The target is the YcgL domain-containing protein IMCC3135_29700, from Gammaproteobacteria. The site is a helix near its C-terminal end, together with the neighboring surface.

Target sequence: MQCYIYRSSIKDGLYVYLADEDGLERLPEPLRKQLGIPELSMTLDLQPDRKLGQENTQLVLENLESQGFHVQMPRDVEQLLEQIARNAQNKHQGNTGKD

Starting nanobody: EVQLVESGGGLVQPGGSLRLSCAASGRTSSIRLMAWYRQAPGKGRELVAGITSGGRIFYADSVKGRFTISRDNAKNTLYLQMNSLRPEDTAVYYCAAIAAVNFDLFDLGEEFRMYWGQGTLVTVSS

Modelled complex:
Amino acid sequence: MQCYIYRSSIKDGLYVYLADEDGLERLPEPLRKQLGIPELSMTLDLQPDRKLGQENTQLVLENLESQGFHVQMPRDVEQLLEQIARNAQNKHQGNTGKD
Amino acid sequence: EVQLVESGGGLVQPGGSLRLSCAASGRTSSIRLMAWYRQAPGKGRELVAGITSGGRIFYADSVKGRFTISRDNAKNTLYLQMNSLRPEDTAVYYCAAIAAVNFDLFDLGEEFRMYWGQGTLVTVSS
Repeated sequence: MQCYIYRSSIKDGLYVYLADEDGLERLPEPLRKQLGIPELSMTLDLQPDRKLGQENTQLVLENLESQGFHVQMPRDVEQLLEQIARNAQNKHQGNTGKD
Repeated sequence: EVQLVESGGGLVQPGGSLRLSCAASGRTSSIRLMAWYRQAPGKGRELVAGITSGGRIFYADSVKGRFTISRDNAKNTLYLQMNSLRPEDTAVYYCAAIAAVNFDLFDLGEEFRMYWGQGTLVTVSS
């Protein structure tokens, strides 16, 4: 599948993957606001066995087929999310911390 | 608001397998990460595995190679395939989600809220 990858001009590390170039105009307004004036970063032939650096290829293909776009979050947001999840654990006996 | 419901727990012999499921409902588009935690009797809650909305996966060292986290985006369902189960895996397993408070933001200033399921008991015993 031919894939067009655009970079946000205002949010470092925010990218959107599209099945066609006309897809930019059809993106949800909140996402379009976060992209600013997006710049084409690359095009590629995205096959199920293609390895992507940050993203899961199967998830990208599913989003492209189901909604016409895929959002790649900034790497530092992904790292923050993992840290939040690790900080939510409690290894000491007697603390249930369910909240 | 996000609701999480776990299923698939039960009694299993050492070396056996179980698959846990967690159905998410509500504002599921705001979810940025889903994870499994567990709490054994008399112990603290520990992270087992997590997966971000971008597909980044991580595991606790104690389960790496034995457990596999996955998710079905179309069904908003998180899975945990547990293989080679040991008695020390006995715990209540909780599904959790980290969701954005303001869905429109994708930056470090974004506020997050954590949601928890009710838990499903896994007992590994001969």

The structures and binding effects described here all come from computation, not experiment. Numbering runs sequentially along each chain, not by an antibody scheme. Every change is in the binder, and each mutant is compared with the parent, the best design so far.

The mutant L33K, G54V, Y59A ranks worse. In the parent, CDR1 residue L33 rests on target L81 and A85, while G54 and Y59 of CDR2 only graze the target. The mutant cannot be placed reliably, but a charge plausibly suits that nonpolar patch poorly.

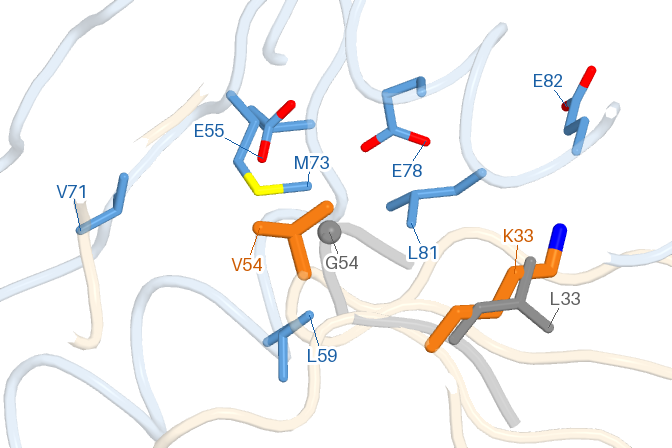
G54V and L33K near target L59, M73, E78 and L81, with old side chains gray, new ones orange and target residues blue. Only one of the repeated predictions is pictured each time, with dashes for its possible hydrogen bonds; the text goes by what most predictions agree on, which may be fewer bonds.

With N102G, D104L and G109S in CDR3, predicted binding is unchanged. Positions 102 and 109 have no lasting contact before or after. Position 104 gives up target P30 and skims Q34, while binder F106 picks up target L14.

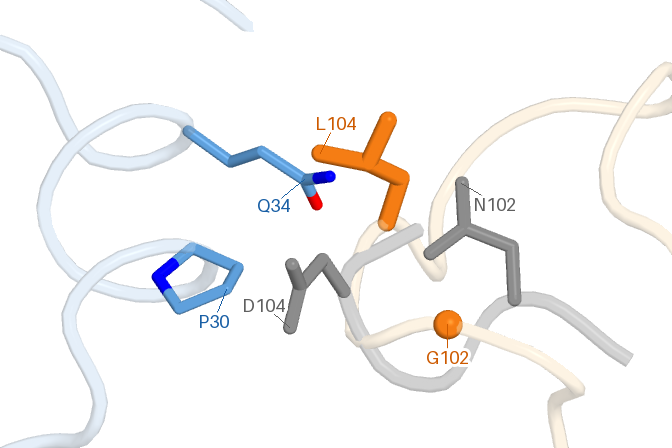
D104L and N102G, with target P30 and Q34.

S53W with M114Q ranks about level with the parent. The tryptophan settles against target V71 and M73, whereas the glutamine loosens methionine's contact with target A88. A gain and a loss may cancel.

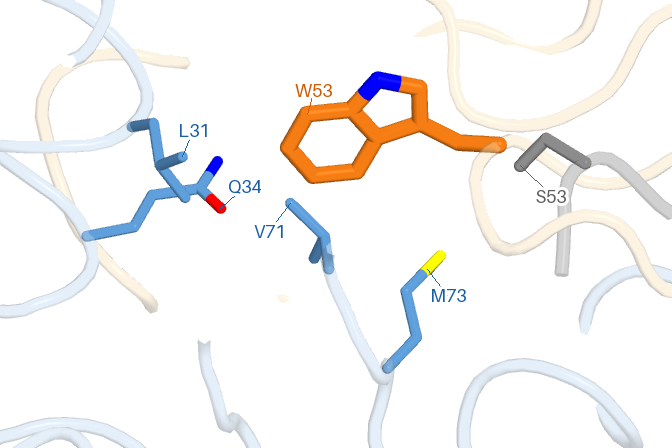
S53W near target L31, Q34, V71 and M73.

The calculation disfavors I98M, D104N and F106L together. The parent's I98 lies against target I84 and A85, D104 meets target P30, and F106 makes only glancing contacts. Branched isoleucine may fit the helix better than flexible methionine, but there is no dependable pose to check.

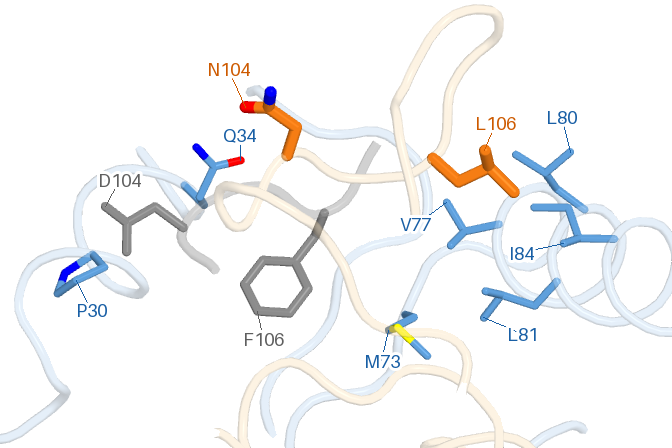
F106L and D104N laid onto the parent's pose, near target P30, Q34, M73 and V77.

L33N, G54D and L105W are predicted to weaken binding greatly. L105 has no steady contact to lose, and the mutant's placement is uncertain. Both mutants that make position 33 polar and give position 54 a side chain fare badly, which casts suspicion on that pair.

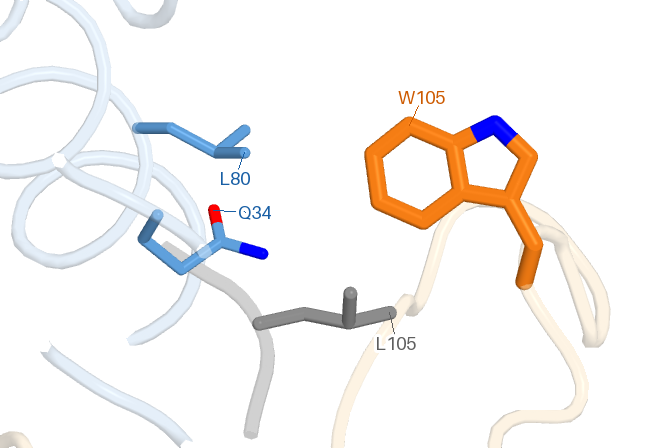
L105W laid onto the parent's pose, near target Q34 and L80.

R32L with T52P leaves the ranking about the same. Position 32 keeps target L81 but loses M73, and proline lacks the hydroxyl with which threonine can hydrogen-bond to target E78. The pose shifts, and that bond appears dispensable.

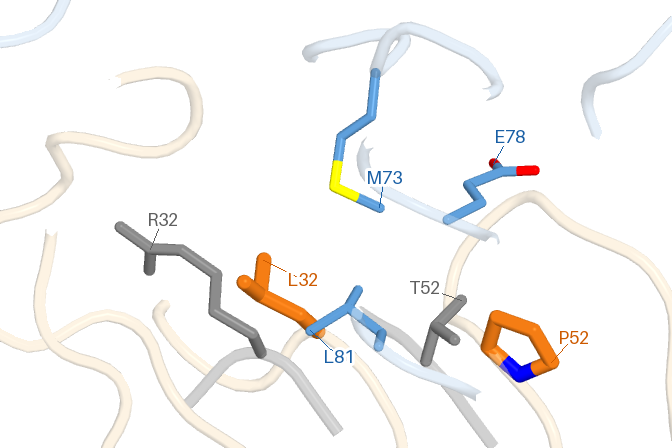
R32L and T52P near target M73, E78 and L81.

Predicted affinity increases with T52M and F112Y. Threonine contacts only target E78, whereas the longer methionine lies along E78, L81 and E82. Tyrosine keeps the ring's contacts with target L81 and I84 and adds L80, and binder R56 gains a salt bridge to target E78. Broader coverage of the helix probably helps, and both changes pass into the new parent.

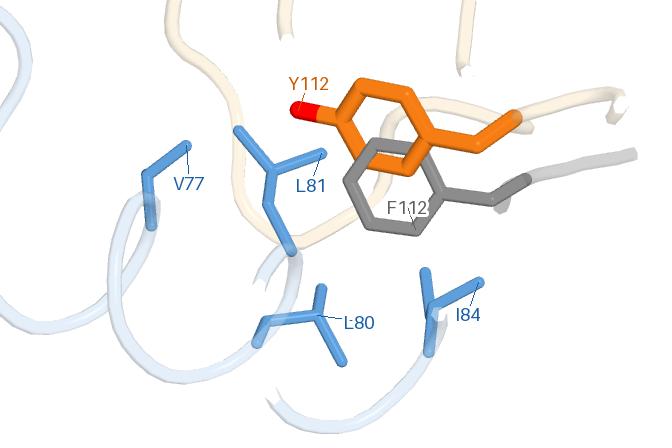
F112Y beside target V77, L80, L81 and I84.

D104T has no clear effect on predicted binding. The aspartate now only brushes target Q34, and threonine just reaches P30 and Q34, so the position looks peripheral.

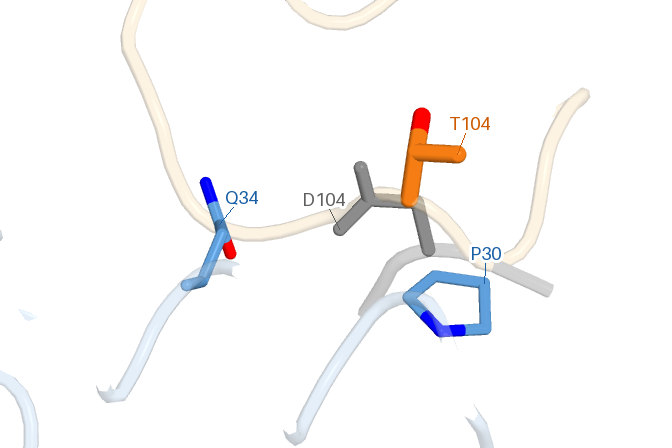
D104T near target P30 and Q34.

Predicted binding is reduced by M52T with D107N. Threonine regains its hydrogen bond to target E78 but loses L81 and E82, and neutral asparagine gives up the salt bridge to target K11. The pose shifts, and either loss could be responsible.

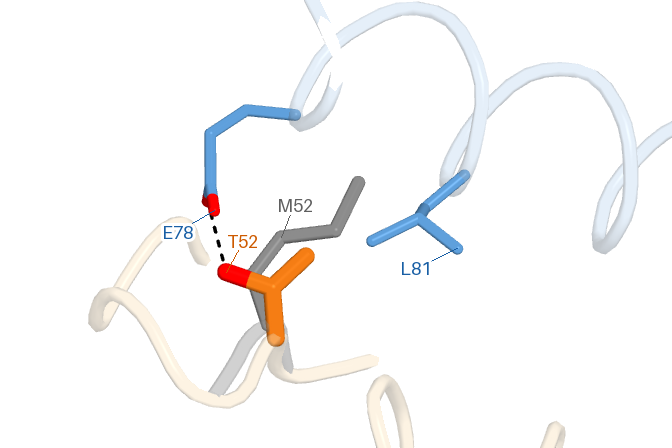
M52T near target E78 and L81, with the parent laid onto the new pose.

N102G alone is favored by the calculation and is carried forward. Neither residue holds a contact with the target, though the backbone of framework N73 gains a hydrogen bond to target E62. Glycine may let the loop settle differently. Its earlier neutral showing, alongside other changes, suggests that context matters.

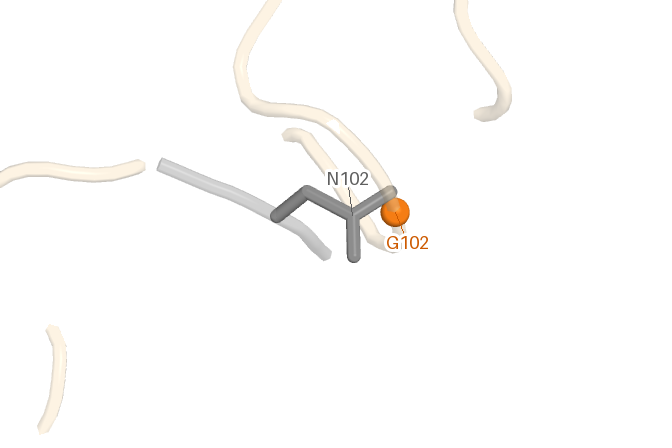
N102G, with no target residue close enough to draw.

S29F ranks about the same as this new parent. Serine has no stable partner, and the ring merely skims target Q67, apparently burying too little surface to matter.

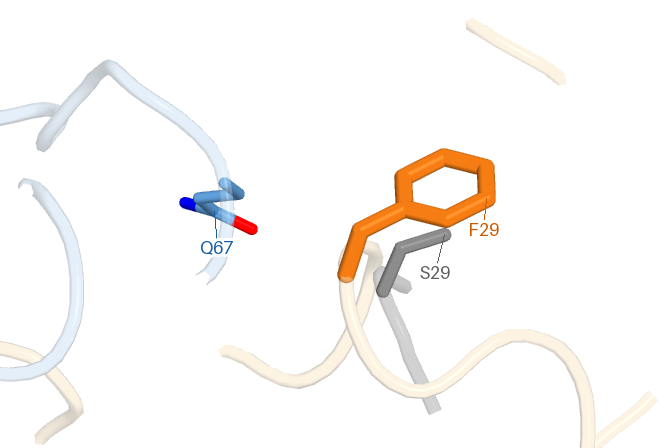
S29F near target Q67.

With G54S, R56E and D107W, predicted affinity decreases sharply. R56's salt bridges to target E78 and E82 give way to an acid facing acids. Position 54 trades a backbone hydrogen bond with target N56 for a bond to E78. The tryptophan lies against target K11, L14, Q34 and P74 but cannot pair with the lysine's charge. The pose shifts, and the added packing seems not to repay the electrostatic cost.

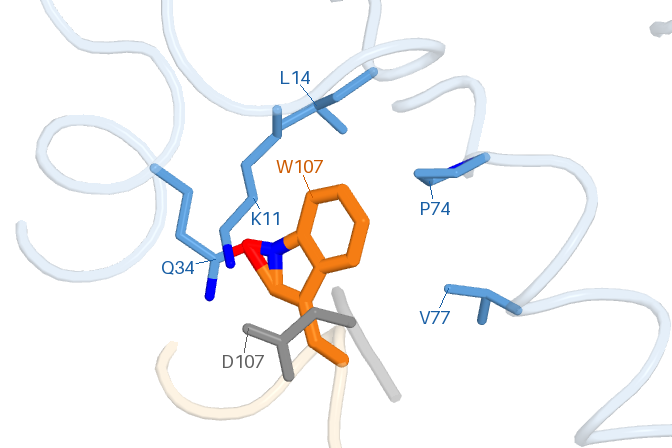
D107W among target K11, L14, Q34, P74 and V77.

The mutant R32G, M52T ranks worse. Glycine largely relinquishes arginine's contacts with target M73 and L81, and threonine withdraws from both as well. Shortening the two side chains together may leave this hydrophobic patch poorly covered.

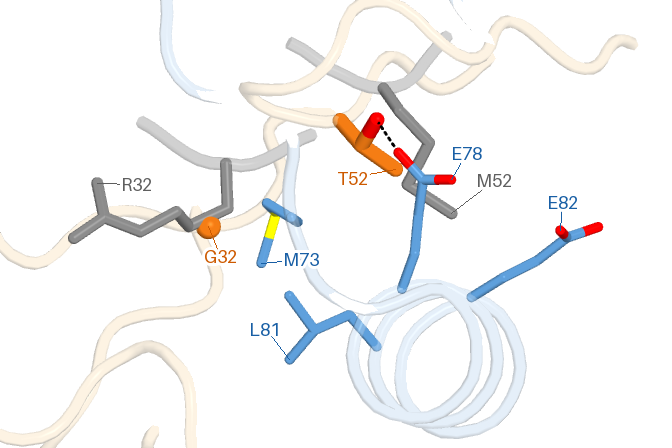
M52T and R32G near target M73, E78, L81 and E82.

D104N with L108P is predicted to weaken binding. Position 104 stays marginal, but leucine covers target D76, V77 and L80, whereas proline scarcely reaches L80. That loss, or proline's constraint on the backbone, is the likelier cause.

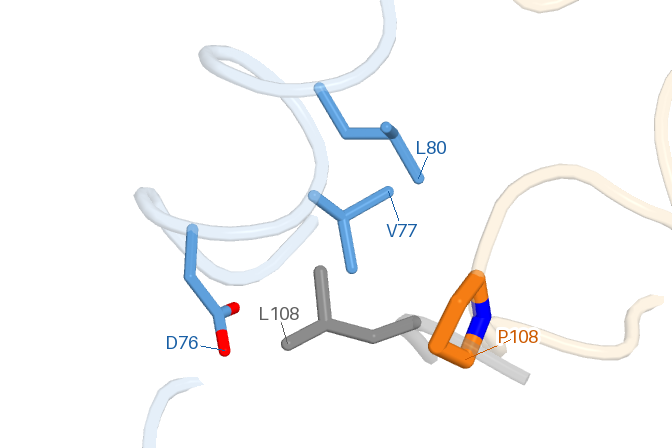
L108P beside target D76, V77 and L80.

Predicted binding is improved by R32G, A100L and D104N, and this mutant becomes the parent. Glycine again retreats from target M73 and L81, but now M52 remains and the new leucine edges toward the same pair, perhaps filling some vacated space. N104 only grazes target Q34. Framework N73 and A74 gain contacts with target L59, E62 and N63. No single change can be given the credit.

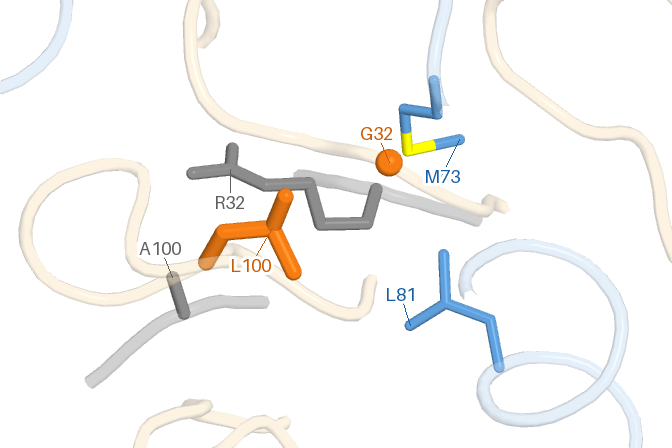
R32G and A100L near target M73 and L81.

Y112F leaves predicted affinity about where it is. The ring keeps target I84 and loses T96. The hydroxyl thus seems to matter little here, hinting that M52 contributes more to the earlier paired gain. The parent keeps its tyrosine.

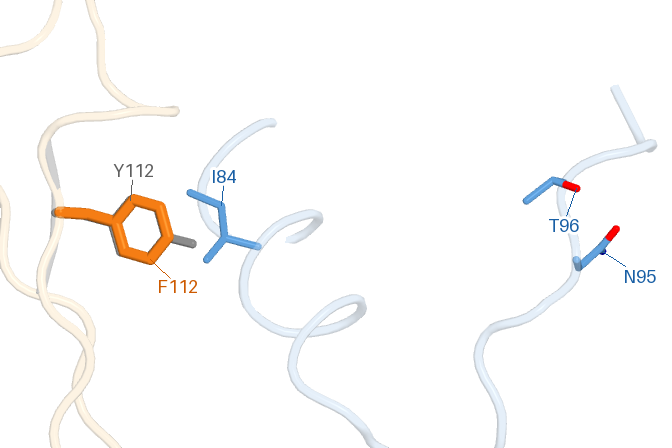
Y112F near target I84, N95 and T96.

The combination S29H, G32N, S53D is disfavored by the calculation. All three positions touch the target only lightly in the parent, as H29 still does. N32 now meets target M73 and D53 hydrogen-bonds to target N63, but binder I98 loses target L81 and I84. The new polar residues may cost more valuable hydrophobic packing.

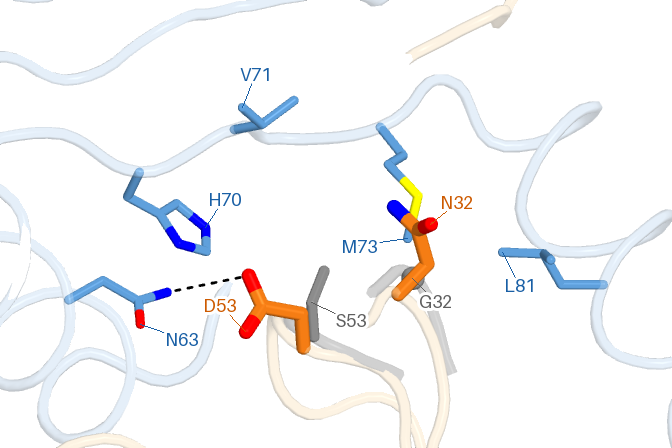
S53D and G32N near target N63, H70, V71, M73 and L81.

F103V ranks worse. The parent's ring spans target P28, P30 and L31, whereas valine makes only a backbone hydrogen bond to target Q34. Binder L105 also loses target K11 and L14, although F106 finds new contacts. The large ring probably both covers the proline-rich patch and positions the loop.

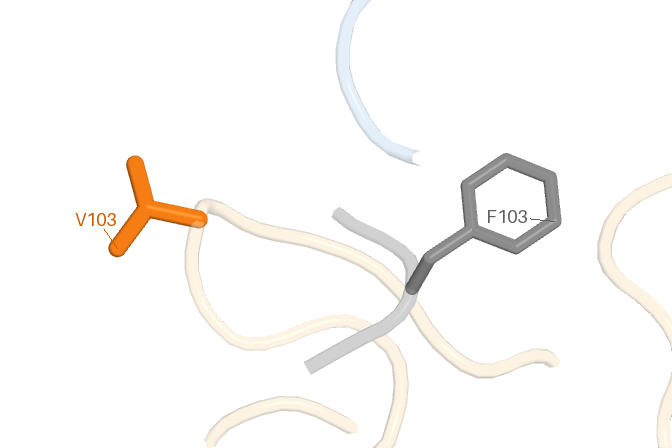
F103V, with the parent laid onto the new pose and no target residue close enough to draw.

The best design overall carries R32G, T52M, A100L, N102G, D104N and F112Y. It ranks far better than the start, and its interface is predicted with confidence.

Final sequence: EVQLVESGGGLVQPGGSLRLSCAASGRTSSIGLMAWYRQAPGKGRELVAGIMSGGRIFYADSVKGRFTISRDNAKNTLYLQMNSLRPEDTAVYYCAAIALVGFNLFDLGEEYRMYWGQGTLVTVSS

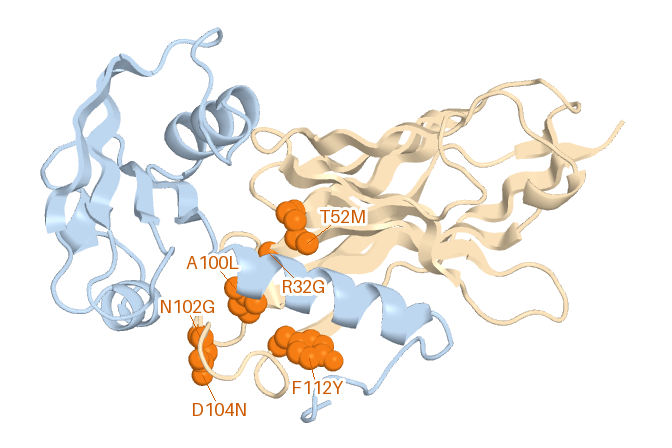
The final complex, target pale blue and binder pale orange, with side chains that differ from the start as orange spheres.

The predictions favor a binder that covers the target's helix face at L80, L81, I84, A85 and A88 with largely nonpolar side chains, here L33, Y37, M52, I98, L108, M114 and an aromatic ring at 112. Beside this core, they favor a positive residue at binder position 56, facing target E78 and E82. In CDR3, a large ring at 103 suits target P28, P30 and L31, while binder L105 and F106 cover the region around target K11. Binder G54 and N73 add hydrogen bonds to the target stretch from N56 to N63, and glycine is preferred to asparagine at 102 for reasons the contacts leave unclear. Binder position 104 is permissive.

The calculation disfavors shrinking F103 to valine. On the less direct evidence of combined changes, it also argues against polar residues at binder position 33, side chains at 54, acids at 53 or 56, a return to threonine at 52, loss of the acid at 107 and proline at 108.